Designing a minibinder against a Streptomyces SUKH-3 domain protein

The starting design is a 68-residue minibinder that rests two helices against a SUKH-3 domain containing protein from Streptomyces.

Target sequence: MRSAMNPEVSREEILQWLSTNGWSPGRDIADKAREFIDDAVADSVAEGFPVVPSESAERFVRTYGLLQLRHPGDPDEKLVTNPTGGYEGDFEEIAELAQEIGKSLFRVGYDLPEGGIFALAEDGCFYYIHHTGASYIGADEYEAFGNWLRGNFQSI

Starting binder: SEPRAQQARRRVFRKIARFAIRRFTEEEAEEVLKVVRKKARKIKTAEEMEEVYEDVVRYYYEEVKPLR

Folding the sequences together gives this model.
């Protein structure tokens, strides 16, 4: 249920926010996306919790990847859409949630300064894995971005 | 409820993270937050998270600020 006191972030607001932070319509960083996805897969194997990128994850990283998306209401916060960054132990946390929900997950970003993981399932659903607990955050990237911007997380 | 408790713990964690990035150097904040992240995984109440916040604040004012 949407909050009566906290209206949804509109698609137009999300597009404006993305555009302010280096995104543009038609963005496709294909070669860079492939490079960083391959690096993330290699990192996951090295850490013992292998991940496999879905088509959904590849499309996300090609379009939105490798950006630092600053929160418009809080200059200390940003969402980093880098599949290779983040913190030690993140791949284990991803594997744990993937097992609990019965879906494959791939990291498509993390936020700062909190270090929560922005994870994407093969079915297009987005999850946020925080050190205090995991949450569902959207059925597509617009819903996920909007919920991240509002801090609206559905605890799992 | 568990969703509200998780959100309350997250809000306190966020307060800690903001304090750390505003008061410590980048290197100091990373070290402090590494410890706080590990504690947060084992903490079940917002009150326990608030105690961590108080410890971080005390550490800053007693051990870090006087050296600047």
């Amino acid at each position: 249920m949407r909050s009566a006191m906290n209206p949804e972030v509109s698609r137009e607001e999300i597009l404006q926010w993305l555009s302010t932070n280096g995104w543009s319509p038609g963005r496709d960083i294909a070669d860079k996306a492939r490079e960083f996805i391959d690096d993330a897969v290699a990192d996951s194997v090295a850490e013992g919790f292998p991940v496999v990128p879905s088509e959904s994850a590849e499309r996300f990283v090609r379009t939105y990847g490798l950006l630092q998306l600053r929160h418009p209401g809080d200059p200390d916060e940003k969402l980093v859409t880098n599949p290779t960054g983040g913190y030690e132990g993140d791949f284990e946390e991803i594997a744990e949630l993937a097992q609990e929900i019965g879906k494959s997950l791939f990291r498509v970003g993390y936020d700062l300064p909190e270090g929560g993981i922005f994870a994407l399932a093969e079915d297009g659903c987005f999850y946020y894995i925080h050190h205090t607990g995991a949450s569902y955050i959207g059925a597509d990237e617009y819903e996920a971005f909007g919920n991240w911007l509002r801090g609206n997380f559905q605890s799992i | 409820s568990e969703p509200r408790a998780q959100q309350a713990r997250r809000r306190v964690f966020r307060k800690i993270a903001r304090f750390a990035i505003r008061r410590f150097t980048e290197e100091e904040a990373e070290e402090v937050l590494k410890v706080v992240r590990k504690k947060a995984r084992k903490i079940k109440t917002a009150e326990e998270m608030e105690e961590v916040y108080e410890d971080v604040v005390r550490y800053y004012y007693e051990e870090v600020k006087p050296l600047r």

The binder's first helix runs from the target's C-terminal tail, past its His130–Thr132 stretch, to an acidic loop bearing Asp74, Asp76 and Glu77. The second reaches target Tyr87, Glu93 and His131. Below, residues numbered above 68 are the target's, and the rest are the binder's. All structures and outcomes here are computed predictions, not measurements.

1. In helix 1, Pro3 lies against target Ser155, while Arg9 hydrogen-bonds to the Thr132 backbone. Is Pro3→Arg/Arg9→Leu a gain, a loss or neutral for binding? Prediction: A large loss. The variant cannot be placed reliably. Leucine's side chain cannot supply that hydrogen bond, but either substitution could be responsible.

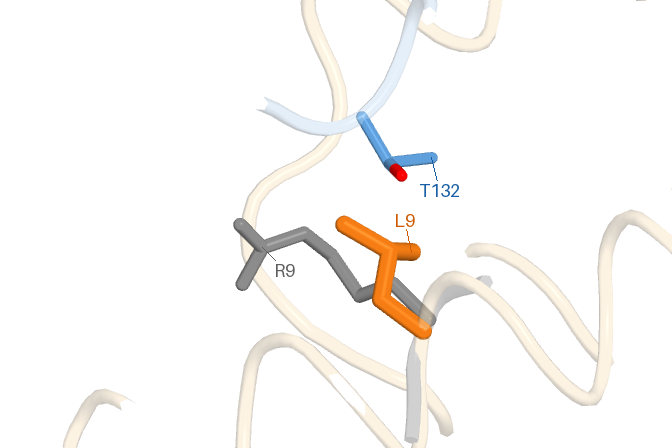
Arg9→Leu overlaid on the earlier pose, with the old side chain gray, the new one orange and target Thr132 blue. The close-ups each come from a single predicted structure, whose polar contacts are dashed; some don't hold up in repeat predictions, and the text doesn't count them.

2. Arg18, in helix 1, forms salt bridges with target Asp74 and Asp76. Is binding up, down or flat after Arg18→Asp? Prediction: Down. No dependable pose emerges; the acidic loop probably repels the new carboxylate.

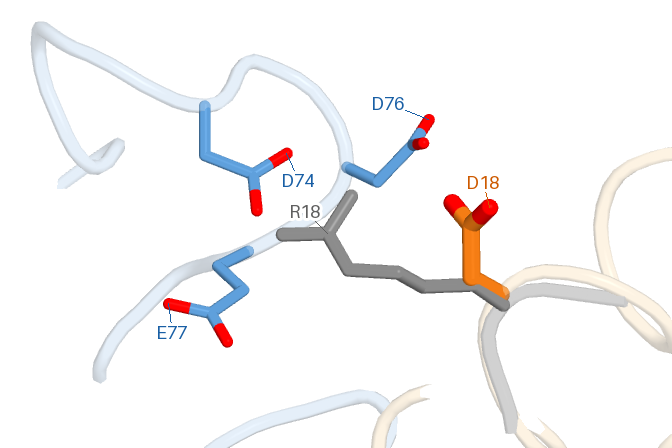
Arg18→Asp overlaid on the earlier pose, near target Asp74, Asp76 and Glu77.

3. One turn along, Ile21 rests on target Asp76 and Pro113. Does Ile21→Lys hurt binding? Prediction: Yes, it hurts. The placement is uncertain, but despite the nearby acids, this spot may prefer a branched hydrophobic group against the proline ring.

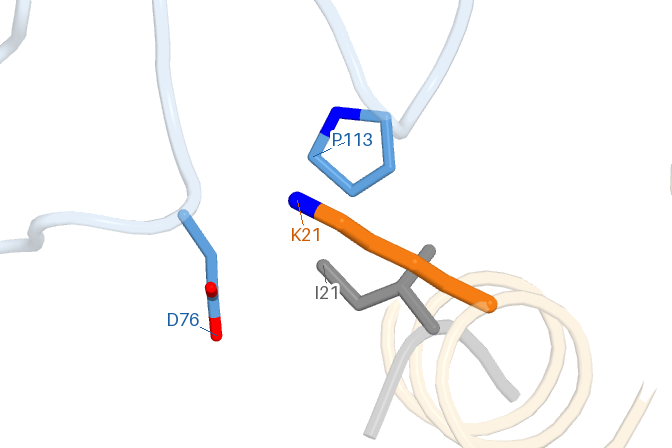
Ile21→Lys beside target Asp76 and Pro113.

4. In helix 2, Arg37 touches target His131 and hydrogen-bonds to Tyr87 and the Pro113 backbone, while Arg41 pairs with Glu93. Will the Arg37→Ile/Arg41→Asn variant bind worse? Prediction: Yes, far worse. Its position on the target is unresolved. The shorter, uncharged side chains plausibly miss these partners, though their effects cannot be separated.

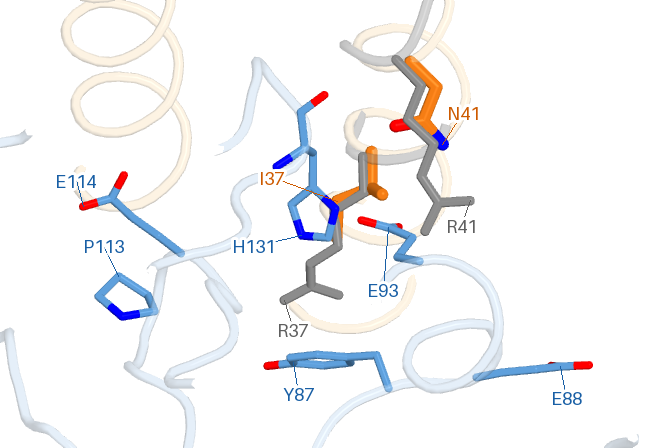
Arg37→Ile/Arg41→Asn overlaid on the earlier pose, near target Tyr87, Glu93, Pro113 and His131.

5. Pro3 touches target Ser155, and Arg18 pairs with Asp74 and Asp76. Is Pro3→Gln/Arg18→Lys an upgrade over the starting design? Prediction: Yes, and it becomes the best design so far. Gln3 keeps the Ser155 contact and hydrogen-bonds to the Phe153 backbone, while Lys18 bridges Asp74 and Glu77. The added bond, the rearranged charge pairs or both may help.

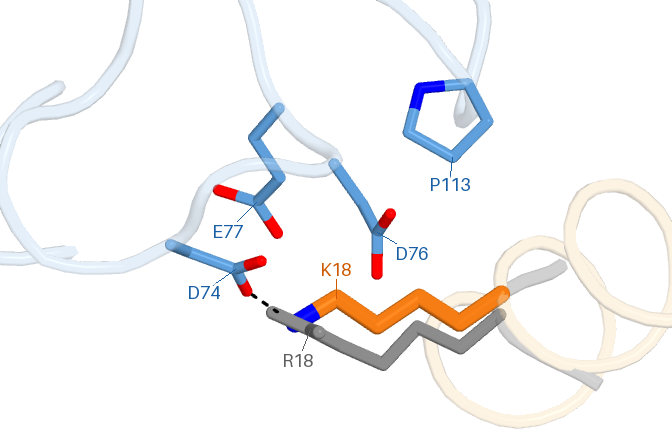
Arg18→Lys beside target Asp74, Asp76 and Glu77.

6. Gln3 now bonds to the target's Phe153 backbone and touches Ser155. Is Gln3→Tyr a gain, a loss or neutral? Prediction: Neutral, so Gln3 stays. Tyrosine makes the same contacts, suggesting that its ring adds little here.

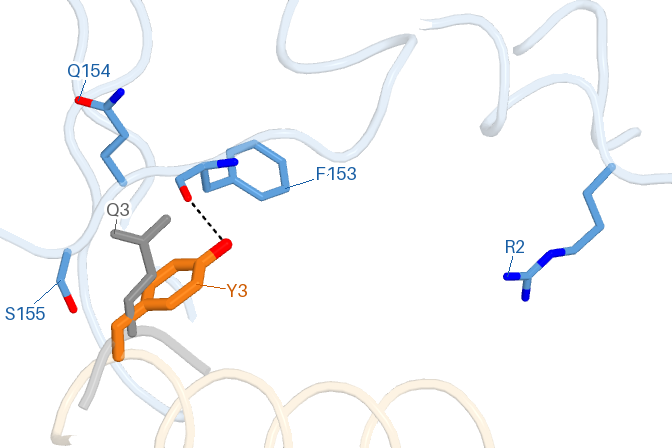
Gln3→Tyr beside target Phe153, Gln154 and Ser155.

7. Gln7, in helix 1, only grazes target Phe153. Is binding up, down or flat after Gln7→Asp? Prediction: Up, and Asp7 is kept. It too merely brushes Phe153. Elsewhere, Gln3 gains contact with Gln154, Gln6 trades its hydrogen bond to Ser155 for packing, and Arg10 loses its salt bridge to Glu114. These shifts do not clearly explain the improvement.

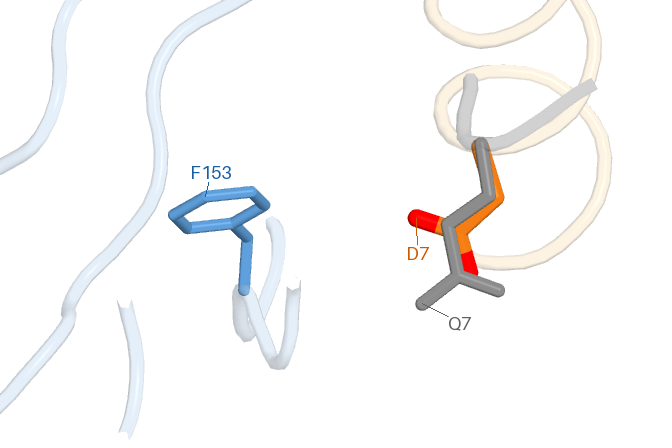
Gln7→Asp beside target Phe153.

8. Arg10, in helix 1, lies against target His130 and Phe153. Does Arg10→Asp hurt binding? Prediction: Yes, severely. No reliable complex forms in the model. Aspartate is probably too short to cover those rings, and it brings negative charge near Glu114.

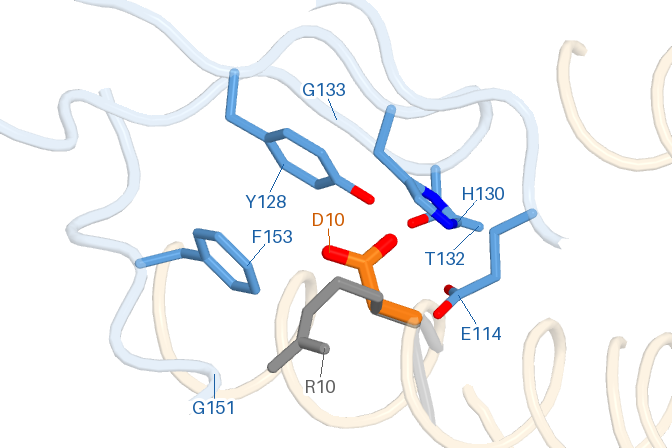
Arg10→Asp overlaid on the earlier pose, near target Glu114, His130 and Phe153.

9. Arg10 still contacts target His130 and Phe153 in the best design so far. Will the Arg10→Ala variant bind worse? Prediction: Yes, far worse. Again the pose is uncertain. Since alanine is uncharged, losing arginine's long, positive side chain appears damaging even without repulsion.

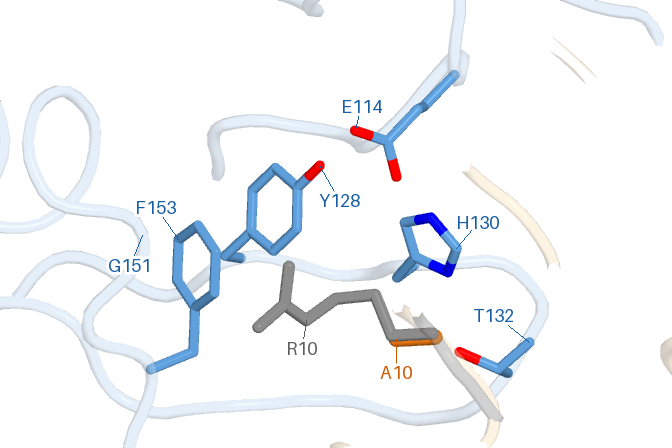
Arg10→Ala overlaid on the earlier pose, near target Glu114, His130 and Phe153.

10. Arg10 meets those same rings, while Arg14 forms salt bridges with target Asp74 and Glu77 and touches Glu114. Is Arg10→Glu/Arg14→His an upgrade? Prediction: No, a steep downgrade. The variant lacks a trustworthy pose. Losing Arg10 could suffice, so the cost of the shorter, mostly neutral His14 is unknown.

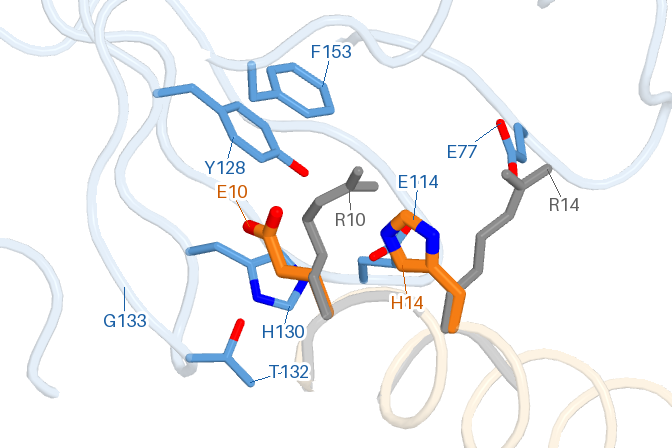
Arg10→Glu/Arg14→His overlaid on the earlier pose, near target Glu77, Glu114, His130 and Phe153.

11. Arg22, late in helix 1, forms a salt bridge with target Asp76. Is Arg22→His a gain, a loss or neutral? Prediction: A large gain, and His22 is carried forward. Histidine both hydrogen-bonds to Asp76 and nestles against it. A compact ring may fit here better than a long, flexible charged chain.

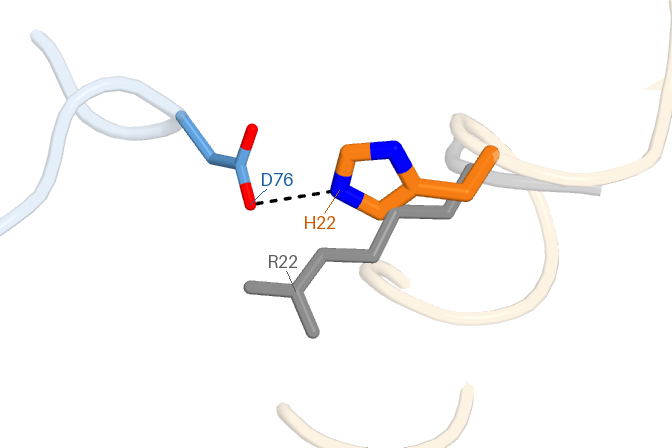
Arg22→His beside target Asp76.

12. Ala40, in helix 2, sits against target His131. Is binding up, down or flat after Ala40→Gln? Prediction: Sharply down. Gln40 adds a hydrogen bond to His131, but Arg10 loses contact with His130, and Phe13 with Thr132. The extra bulk likely disturbs the seating of helix 1.

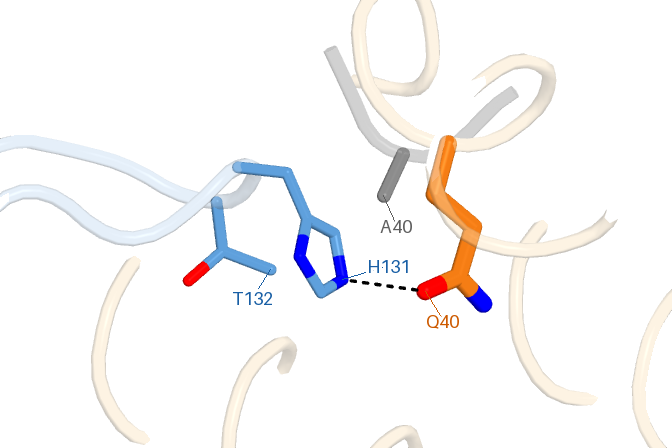
Ala40→Gln beside target His131 and Thr132.

13. Gln3 now hydrogen-bonds to target Phe153 and Ser155, while Arg41 leans on Glu93 and His131. Does Gln3→Tyr/Arg41→Tyr hurt binding? Prediction: Yes, badly. Tyr3 only rests on Phe153; Tyr41 hydrogen-bonds to Glu93 and Glu96 but leaves His131. Variant 6 casts suspicion on Tyr41, yet Tyr3 keeps a hydrogen bond in that background and none here, so both may contribute.

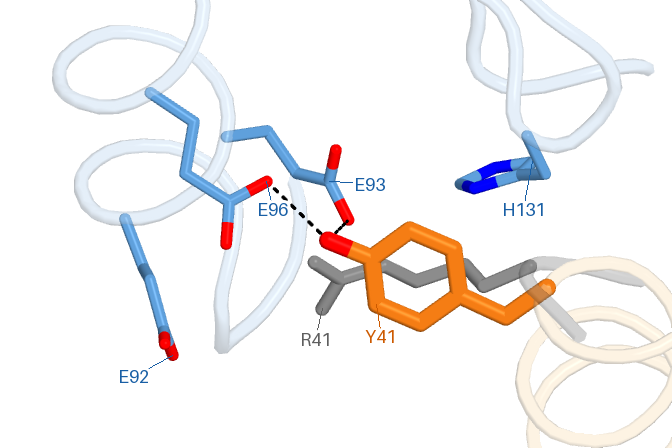
Arg41→Tyr beside target Glu93, Glu96 and His131.

14. Gln3 bonds to the target's tail, and Ala17, in helix 1, touches Pro113. Will the Gln3→Glu/Ala17→Val variant bind worse? Prediction: Yes, worse. Glu3 touches Ser155 without hydrogen bonds, and Val17 still meets Pro113. Arg14 gains a bridge to Glu114, but Gln6 and His22 lose packing. Either the missing amide or valine's bulk could be the cause.

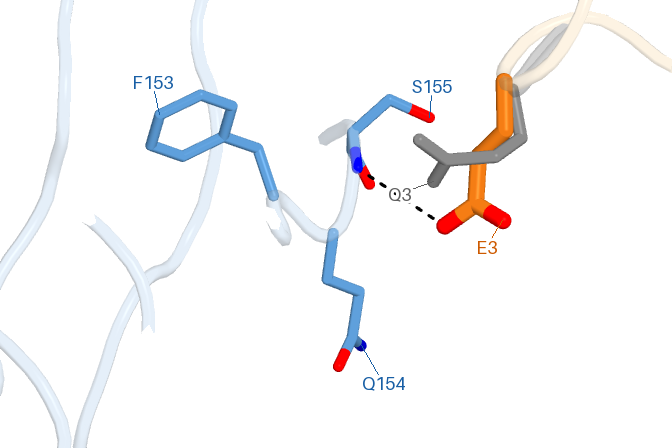
Gln3→Glu beside target Phe153, Gln154 and Ser155.

15. Arg4 and Ala5, early in helix 1, make no lasting contact with the target. Is Arg4→Ala/Ala5→Ser an upgrade over the best design so far? Prediction: No, a sideways move, and it is not kept. Arg41 gains a backbone hydrogen bond with His131, but neither new residue engages the target, which probably explains the tolerance.

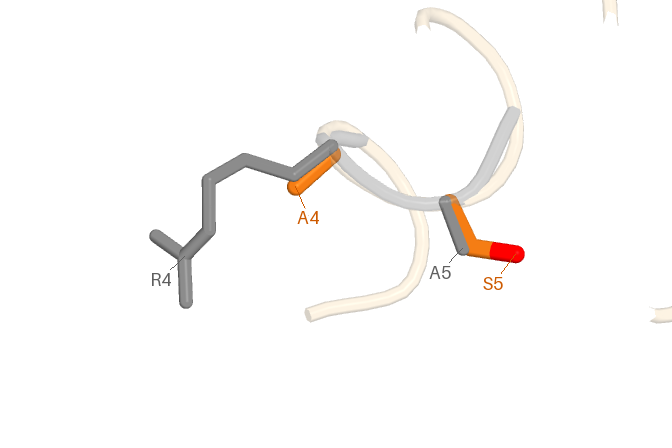
Arg4→Ala/Ala5→Ser, with no target residue close enough to draw.

16. Arg9 touches target Thr132 and hydrogen-bonds to its backbone. Is Arg9→Pro a gain, a loss or neutral? Prediction: A large loss. Proline keeps the contact without the bond, and Gln3 loses its hydrogen bonds to the tail, although Arg10 picks up Glu114 and Tyr128. Besides removing a donor, proline probably distorts the helix.

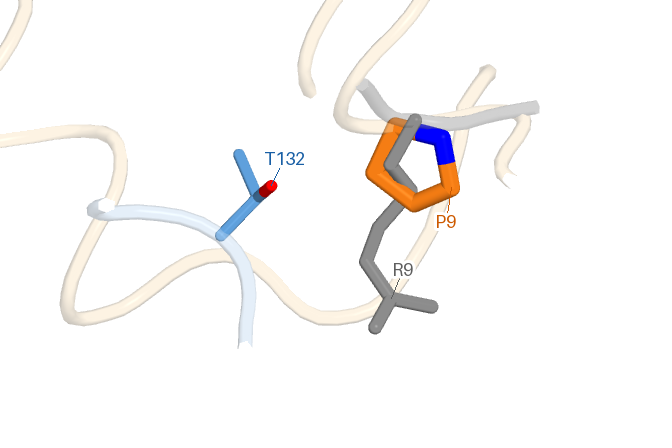
Arg9→Pro beside target Thr132.

17. Gln3 hydrogen-bonds to target Phe153 and Ser155 and lies along Gln154. Is binding up, down or flat after Gln3→Asp? Prediction: Down. Asp3 bonds only to Ser155. Meanwhile, Arg14 swaps its Asp74 bridge for one to Glu114, and Arg37 bonds to His131. Aspartate likely lacks the reach and the donor group to engage the Phe153 backbone, as glutamine and tyrosine can.

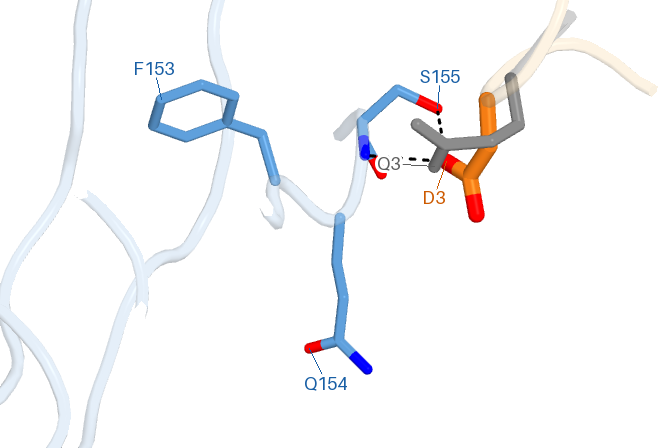
Gln3→Asp beside target Phe153, Gln154 and Ser155.

The best design overall is variant 11, carrying Pro3→Gln/Gln7→Asp/Arg18→Lys/Arg22→His. Its interface is modelled with confidence, and it is predicted to bind far better than the start.

Final binder: SEQRAQDARRRVFRKIAKFAIHRFTEEEAEEVLKVVRKKARKIKTAEEMEEVYEDVVRYYYEEVKPLR

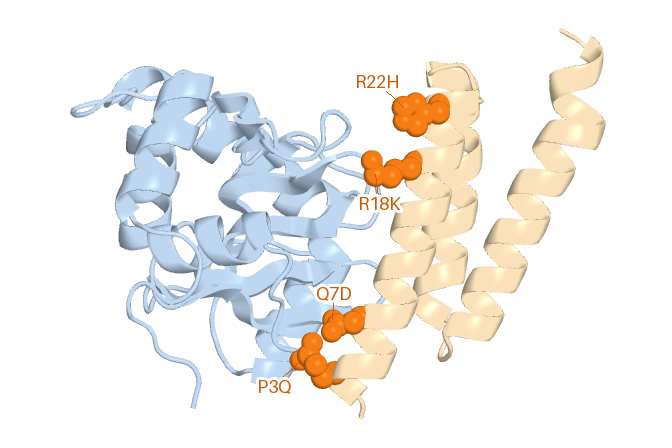
The final complex, with the target pale blue, the binder pale orange and side chains that differ from the start as orange spheres.

The predictions favor a binder that meets the target's acidic loop with positive side chains at 14 and 18 and histidine at 22, while hydrophobic Ile21 covers Pro113. Around target His130–Thr132, they favor keeping Arg9 and Arg10, with a small residue at 40. Phe13 also packs there, though no variant tests it. Arg37 and Arg41 appear worth retaining in helix 2, on the evidence of paired substitutions only. Near the target's tail, a neutral hydrogen-bond donor such as glutamine suits position 3, and aspartate is favored at 7 for unclear reasons.

The predictions disfavor acids at 3, 10 and 18, a truncated side chain at 10, lysine at 21, proline at 9 and added bulk at 40, where a new hydrogen bond does not appear to repay the packing lost nearby.